Nanobody replacements against an archease domain-containing protein

The target is an archease domain-containing protein from unclassified Candidatus Rokubacteria, possibly just one domain of it. The nanobody's site spans a helix, a neighbouring strand and nearby loops. All structures and binding effects here are predicted by computation; none comes from the bench.

Target sequence: MEVVGDDLDDLFATAARAVAEVMVDPATVRRVIERDVELAAPSLDLLLYDWLSELIYLKDAEQLVFPDAEVRVRGEAPCRLAARLRGDVLDRARAALRADPKAVTFHRFALEPYAGGWRARVVIDV

Starting nanobody: QVQLQESGGGLVQAGGSLRLSCAASGNTSDLQIVGWYRQAPGKEREFVAAIALDGTAGYADSVKGRFTISRDNAKNTVYLQMNSLKPEDTAVYYCASGSFRYWGQGTQVTVSS

Computed backbone of the complex, before any changes:
Amino acid sequence: MEVVGDDLDDLFATAARAVAEVMVDPATVRRVIERDVELAAPSLDLLLYDWLSELIYLKDAEQLVFPDAEVRVRGEAPCRLAARLRGDVLDRARAALRADPKAVTFHRFALEPYAGGWRARVVIDV
Amino acid sequence: QVQLQESGGGLVQAGGSLRLSCAASGNTSDLQIVGWYRQAPGKEREFVAAIALDGTAGYADSVKGRFTISRDNAKNTVYLQMNSLKPEDTAVYYCASGSFRYWGQGTQVTVSS
């Protein structure tokens, strides 16, 4: 998948929503569960990798999906992320399911400045 | 699910060296990034260094050139080599996952002048 954002906060939030959209139709998911997430990484591209991997972890370990994400990215050495996720239990009776992503990969992974903002390329193993 | 255990702390004279280890056990599939953090009494916890599975590493400015982070993926162990230690390096050192979901218990490092 390829994602653009006006700044890093927007990019990371948009990427998270794109991962959720791989899993479900977001219009069919309630926003009744909230999770706070904090991450740190030595670089922005690794921070993005770990962020999207966290979403897959929450789906696999807790059967949760989060169509809404508020994200703040700051700092260098380490790069830091703080986020608030809103969503619900992944339930076939309520949600229109799509794909079941397995992992974020490093294959052709990129995060770079683009047109006054940011662009990322992320390959997700489904 | 994942347990992290630090070892290698102790007392050392200024200018000396220590090597900390962070051994991981359990379901280590979500340990892409492991970091070292430290906290001195009365201070906030601060970042020291982090390393990814592919060996990409980052350091706080205060330790660059003195500390080296490494990992042995076959042993699920991350190391922090601390050289040229200063009294201001005195703290409890913790290893943690990049998600902060898993933390070690901490190991004390005390650097005497």

Numbering runs sequentially along each chain, without an antibody scheme. Initially, the binder's CDR3 meets the target strand at E38 to A40, and its R101 forms a salt bridge with target E54. CDR1 and CDR2 cover the helix and target P42, while framework F47 rests on target A77 and P78. Every replacement is in the binder.

Variant 1. S29→Y, A52→G and G98→S have a likely positive binding outlook against the starting design. In CDR3, S98 keeps glycine's backbone hydrogen bond with target A40 and adds a hydrogen bond to target D50, whose carboxylate suits a hydroxyl partner. In CDR1, Y29 grazes target A103, where serine had no steady contact. In CDR2, G52 trades alanine's packing on target L46 for light contact with L46 and P42. The new bond may help, but no replacement is isolated. All three carry forward as the running best.

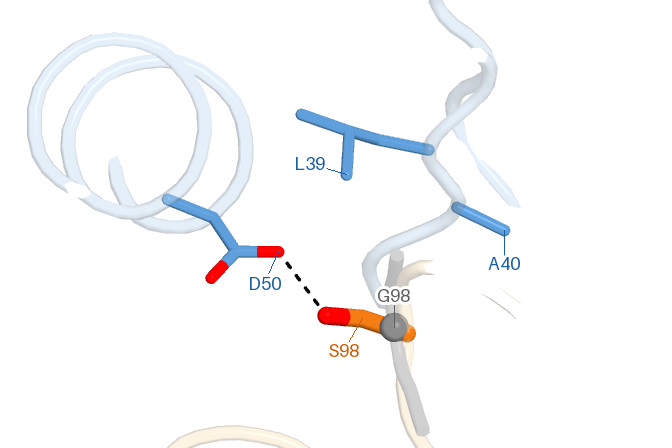
G98→S beside target L39, A40 and D50, with the old side chain gray, the new one orange and target residues blue. Dashes in these pictures mark polar contacts in a single prediction; the discussion ignores those that don't recur across predictions.

Variant 2. The F100→Q mutant should bind far less avidly than the running best. The CDR3 phenylalanine lies against target A40, whereas the glutamine variant has no reliable docked position. A flexible, polar amide is probably a poor substitute for a flat hydrophobic ring on this strand.

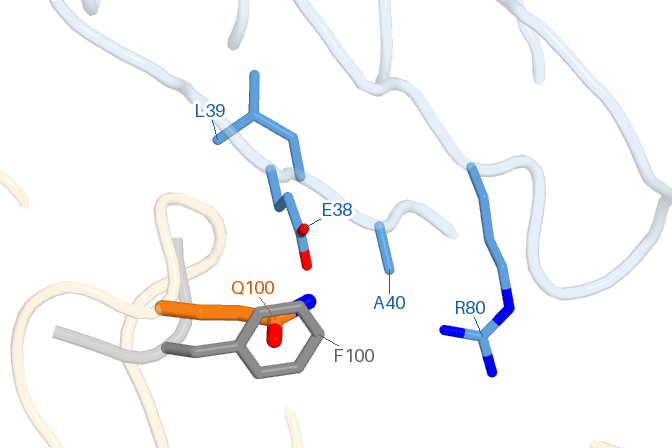
F100→Q near target E38, L39, A40 and R80.

Variant 3. Carrying S99→R, the binder is predicted to attach much less firmly. This CDR3 serine only brushes target E38, L39 and E54. Arginine might seem a natural partner for those glutamates, yet no convincing complex emerges, perhaps because its long side chain lacks room.

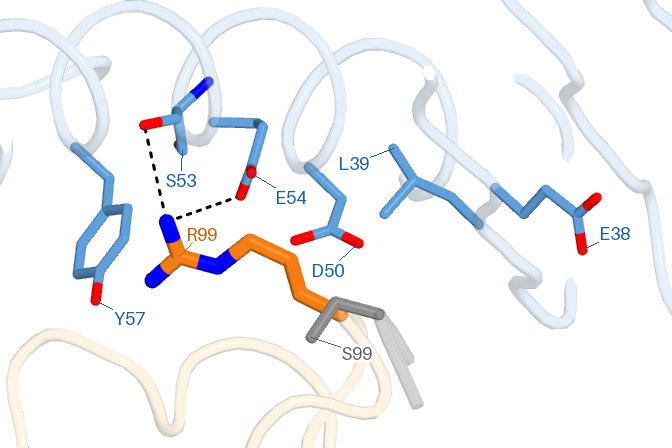
S99→R among target E38, L39, D50, E54 and Y57.

Variant 4. For Y29→R, S99→G and F100→P, the predicted outlook is strongly negative. Light contacts from Y29 to target A103 and from S99 to the strand and helix, plus F100's packing on target A40, give way to an uncertain pose. Glycine loosens a backbone and proline constrains it, so CDR3 may change shape, though the three effects cannot be separated.

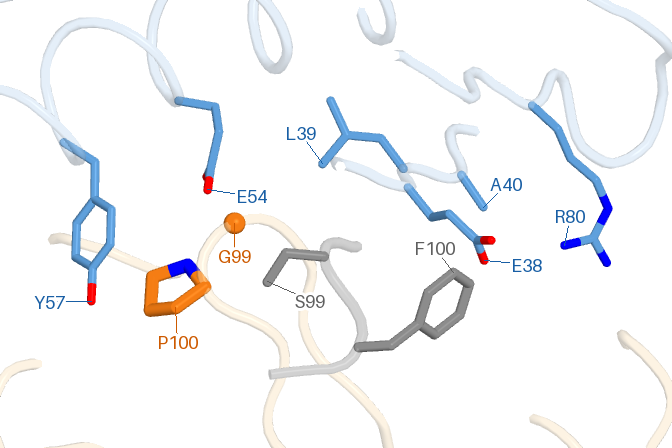
S99→G and F100→P laid onto the earlier pose, near target E38, L39, A40 and E54.

Variant 5. The F100→Y mutant is expected to bind far more weakly than the running best. Tyrosine retains the ring that packs against target A40, yet the binder no longer docks reliably. The added hydroxyl may be hard to accommodate, but the contacts do not show why it costs so much.

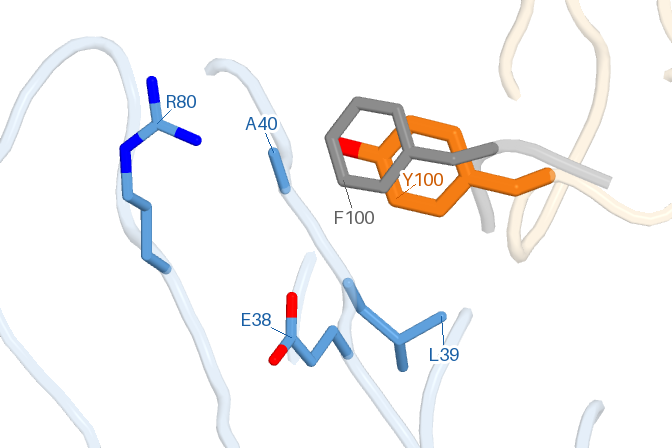
F100→Y beside target E38, L39, A40 and R80.

Variant 6. With T56→I, A57→F and S99→F, predicted attachment is much less firm. In CDR2, T56 packs on target L46 and A57 skims target P42, while S99 lightly meets the strand and helix. All three become larger and more hydrophobic, and no dependable pose remains. Crowding is plausible, though its source is unresolved.

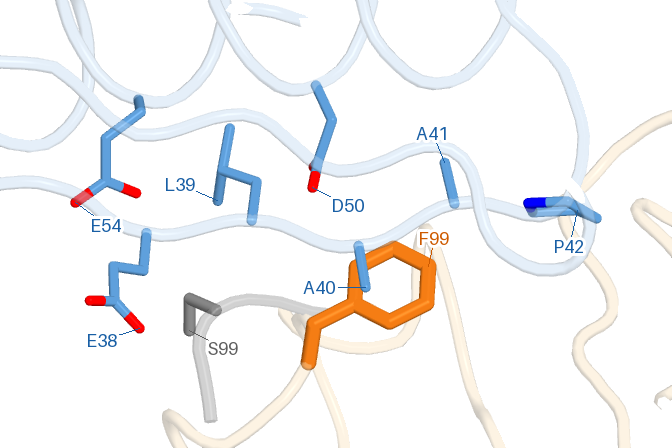
S99→F overlaid on the earlier pose, near target E38, L39, D50 and E54.

Variant 7. F100→I has a sharply negative predicted binding outlook. Phenylalanine's contact with target A40 gives way to an unresolved complex. Isoleucine is hydrophobic too, but branched and not flat, which suggests that shape matters here as well as greasiness.

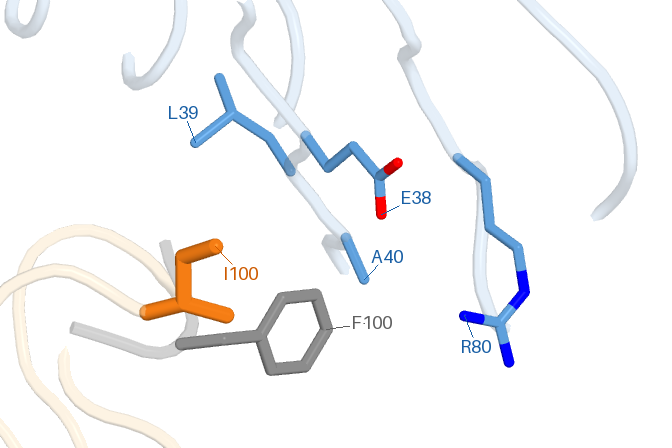
F100→I next to target E38, L39, A40 and R80.

Variant 8. The G58→F, S98→G and S99→W mutant should bind far less avidly. CDR2's G58 just reaches target P42, S99 has only glancing contacts, and S98 hydrogen bonds to target A40 and D50. The variant cannot be placed with confidence. Since the starting design docks with G98, the two large rings are the likelier trouble.

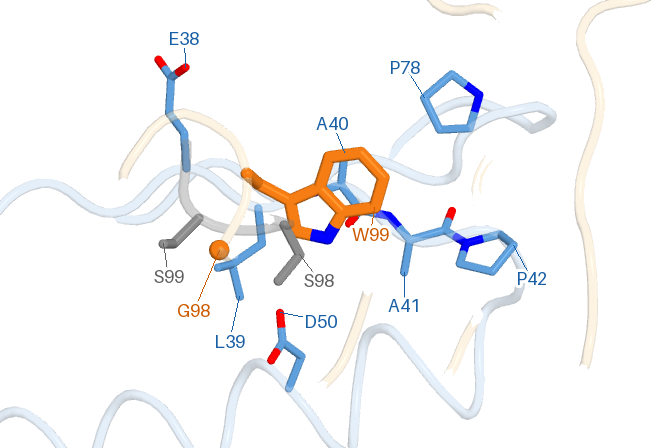
S99→W and S98→G set on the earlier pose, near target E38, L39, A40 and D50.

Variant 9. Carrying D30→I, the binder is modelled to hold on much less firmly. This CDR1 aspartate makes only marginal contact with target Y57, yet isoleucine leaves no trustworthy pose. That contact does not explain the loss; aspartate may instead support the loop's shape.

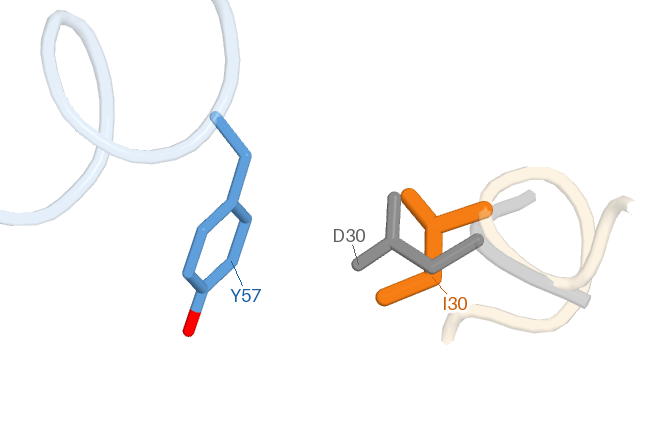
D30→I laid onto the earlier pose, beside target Y57.

Variant 10. The computed outlook for G58→A, S98→A and F100→L is strongly negative. A methyl is added near target P42, the hydroxyl suited to target D50 disappears, and the ring on target A40 becomes aliphatic. No clear binding mode survives. Earlier single replacements make position 100 a suspect, without clearing the others.

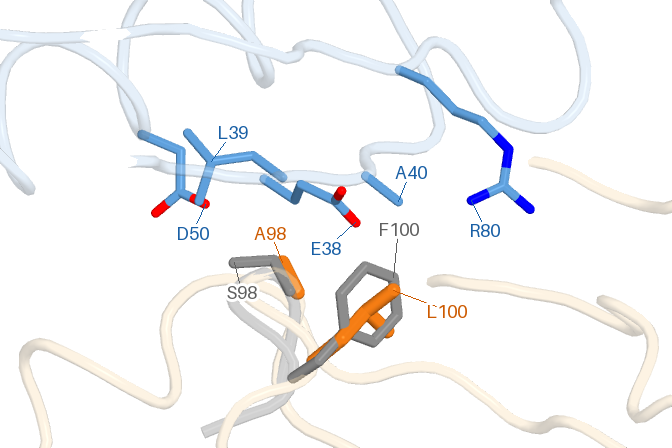
F100→L and S98→A overlaid on the earlier pose, near target E38, A40 and D50.

Variant 11. The S98→R mutant should bind far less avidly than the running best. Serine bonds to both target A40 and D50, while arginine yields no credible complex. Its charge complements D50, but it probably cannot fit where the binder's backbone runs so close to the target strand.

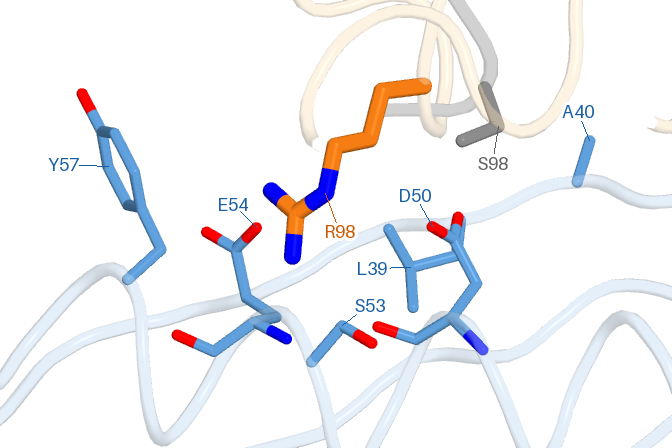
S98→R set on the earlier pose, near target A40, D50 and E54.

Variant 12. With Y29→R, Q32→I and F100→N, the binder is predicted to attach less firmly. R29 loses the faint contact with target A103, I32 in CDR1 packs on target Y49 as glutamine did, and N100 merely grazes target E38 instead of packing on A40. The binder shifts: its F47 moves from target A77 to A40, and its S99 gains hydrogen bonds to target D50. Meanwhile T56 leaves target L46, and S98 loses its backbone bond to target A40. Docking without F100 is therefore possible, but the new contacts apparently fail to repay the losses.

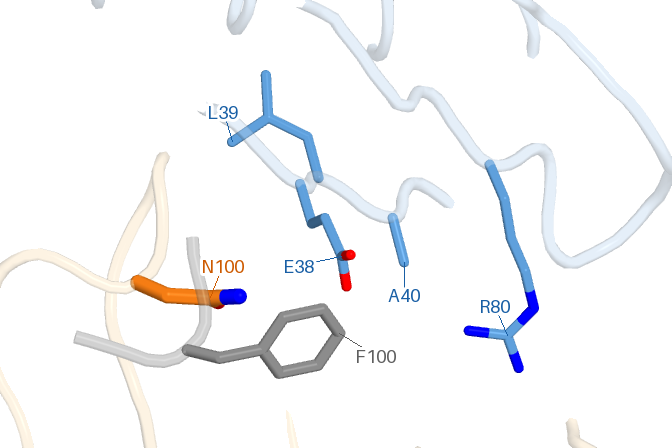
F100→N near target E38, L39, A40 and R80.

Variant 13. I51→M, D54→E and S98→T have a markedly negative predicted outlook. The binder's I51 and D54, both in CDR2, lightly touch target P42 and L46 respectively, and S98 bonds to target A40 and D50. Each replacement looks conservative, yet together they leave no reliable pose. This variant alone cannot say which is responsible.

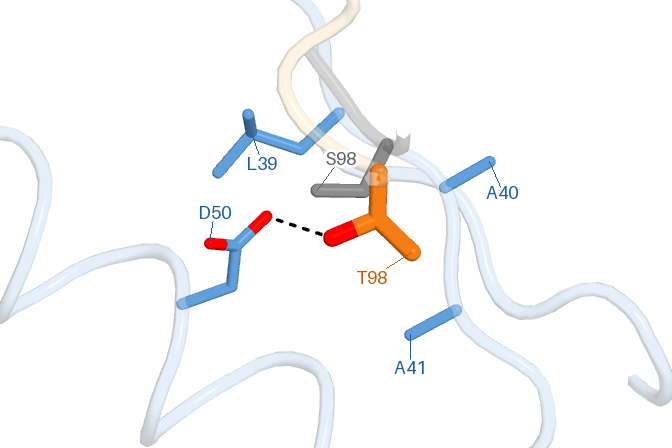
S98→T beside target L39, A40, A41 and D50.

Variant 14. The L53→F mutant should bind far more avidly than the running best. Leucine at this CDR2 position has no steady target contact, whereas phenylalanine packs against target L46 and F106. The binder's T56 also gains packing on target P42. The broad ring appears to reach a hydrophobic patch that leucine leaves unused. This variant becomes the running best.

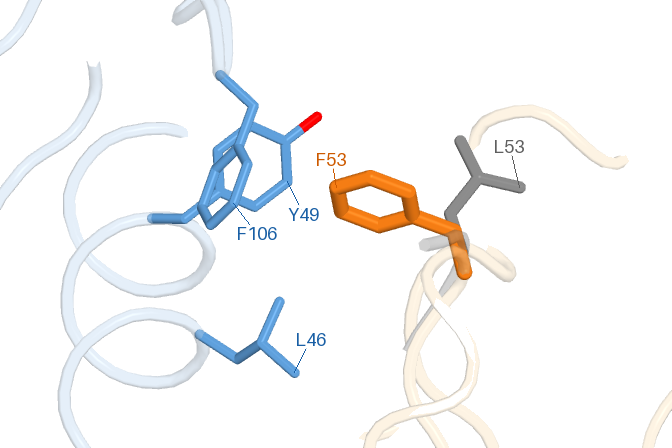
L53→F with target L46, Y49 and F106.

Variant 15. Carrying I33→V, the binder is expected to attach less firmly than the new running best. In CDR1, isoleucine packs on target A41, L46 and D50. Valine keeps A41 and L46 and picks up P42, but loses D50. Being one carbon shorter, it probably fills the space between strand and helix less completely.

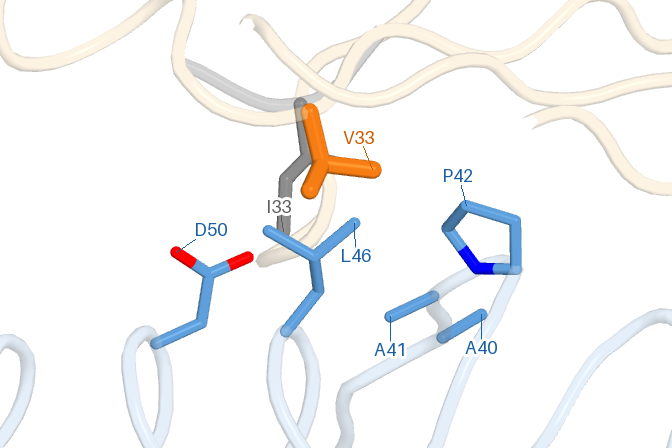
I33→V among target A41, P42, L46 and D50.

Variant 16. For G52→N, Y59→I and S98→I, the predicted outlook is heavily negative. In CDR2, G52 skims target P42 and L46, and Y59 skims target A77. Isoleucine at 98 adds bulk and lacks a hydroxyl for target D50. The pose becomes indeterminate, and crowding at 52 or 98 could contribute.

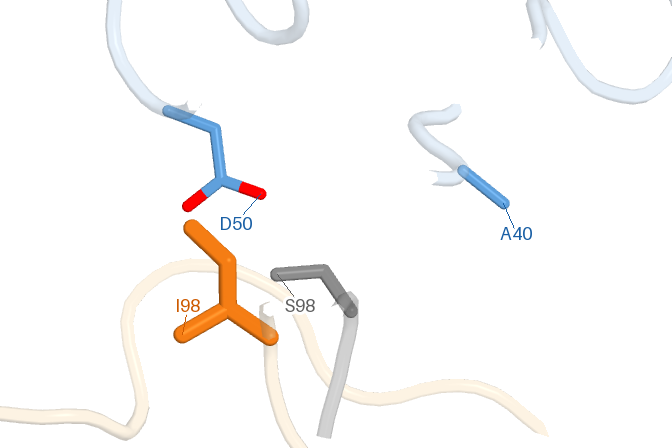
S98→I laid onto the earlier pose, near target A40 and D50.

Variant 17. The S98→T mutant should bind far more weakly than the running best. Threonine keeps a hydroxyl, yet the arrangement bonding serine to target A40 and D50 gives way to no dependable pose. Its extra methyl probably crowds the site or disturbs the backbone. This replacement could also account for variant 13, though the background differs.

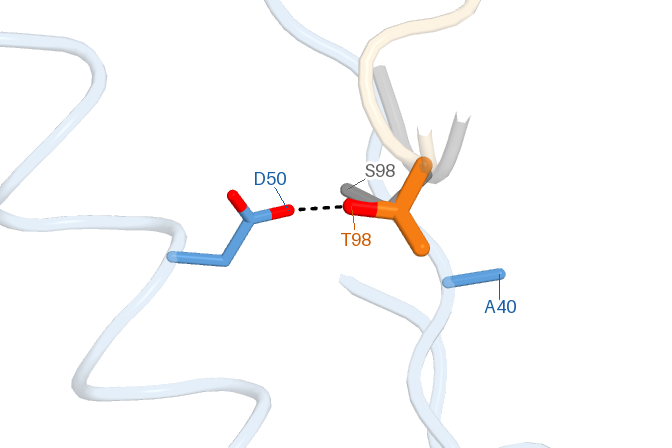
S98→T next to target A40 and D50.

Variant 18. With A50→K, predicted attachment is much less firm. The small CDR2 alanine sits against target P42, and lysine leaves the complex unresolved. A long, charged side chain seems ill suited to this close, nonpolar contact.

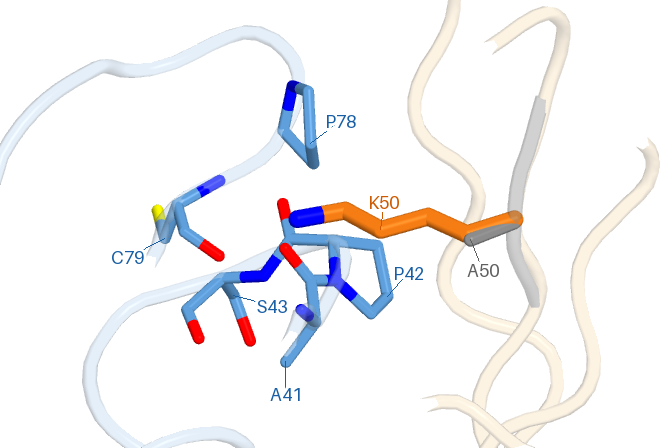
A50→K overlaid on the earlier pose, near target A41, P42, S43 and P78.

The best design overall is variant 14, carrying S29→Y, A52→G, L53→F and G98→S. Its modelled interface is confident, and it is predicted to bind far better than the start.

Final nanobody: QVQLQESGGGLVQAGGSLRLSCAASGNTYDLQIVGWYRQAPGKEREFVAAIGFDGTAGYADSVKGRFTISRDNAKNTVYLQMNSLKPEDTAVYYCASSSFRYWGQGTQVTVSS

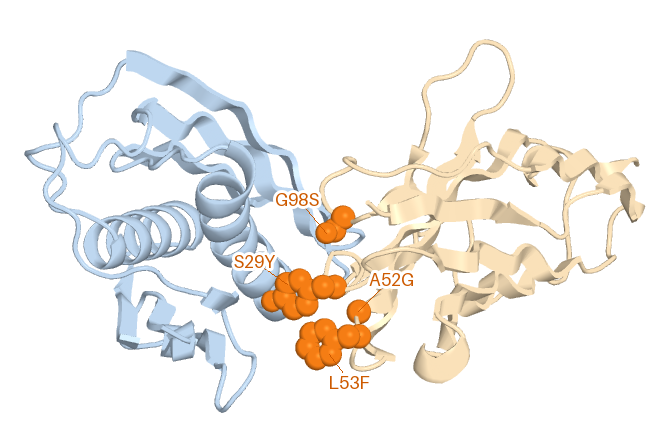
The final complex, with the target pale blue, the binder pale orange and side chains differing from the start as orange spheres.

For this target, the predictions favor hydrophobic packing around a closely fitted CDR3. Binder position 53 wants an aromatic ring against target L46 and F106, and position 100 favors phenylalanine along target E38 to A40, where even tyrosine fares badly. Position 98 suits a small serine, bonding to target A40 through its backbone and also to D50. Isoleucine beats valine at 33, and alanine suits the contact between 50 and target P42.

The binder's Q32 on target Y49, F47 on A77 and P78, T56 on P42 and L46, and R101 on E54 and Y57 complete the modelled interface, though none is varied alone. The predictions argue against bulk at binder positions 98 and 99, lysine at 50 and isoleucine at 30. A nearby opposite charge is not reason enough to add arginine, and a lightly contacting residue is not necessarily free to change.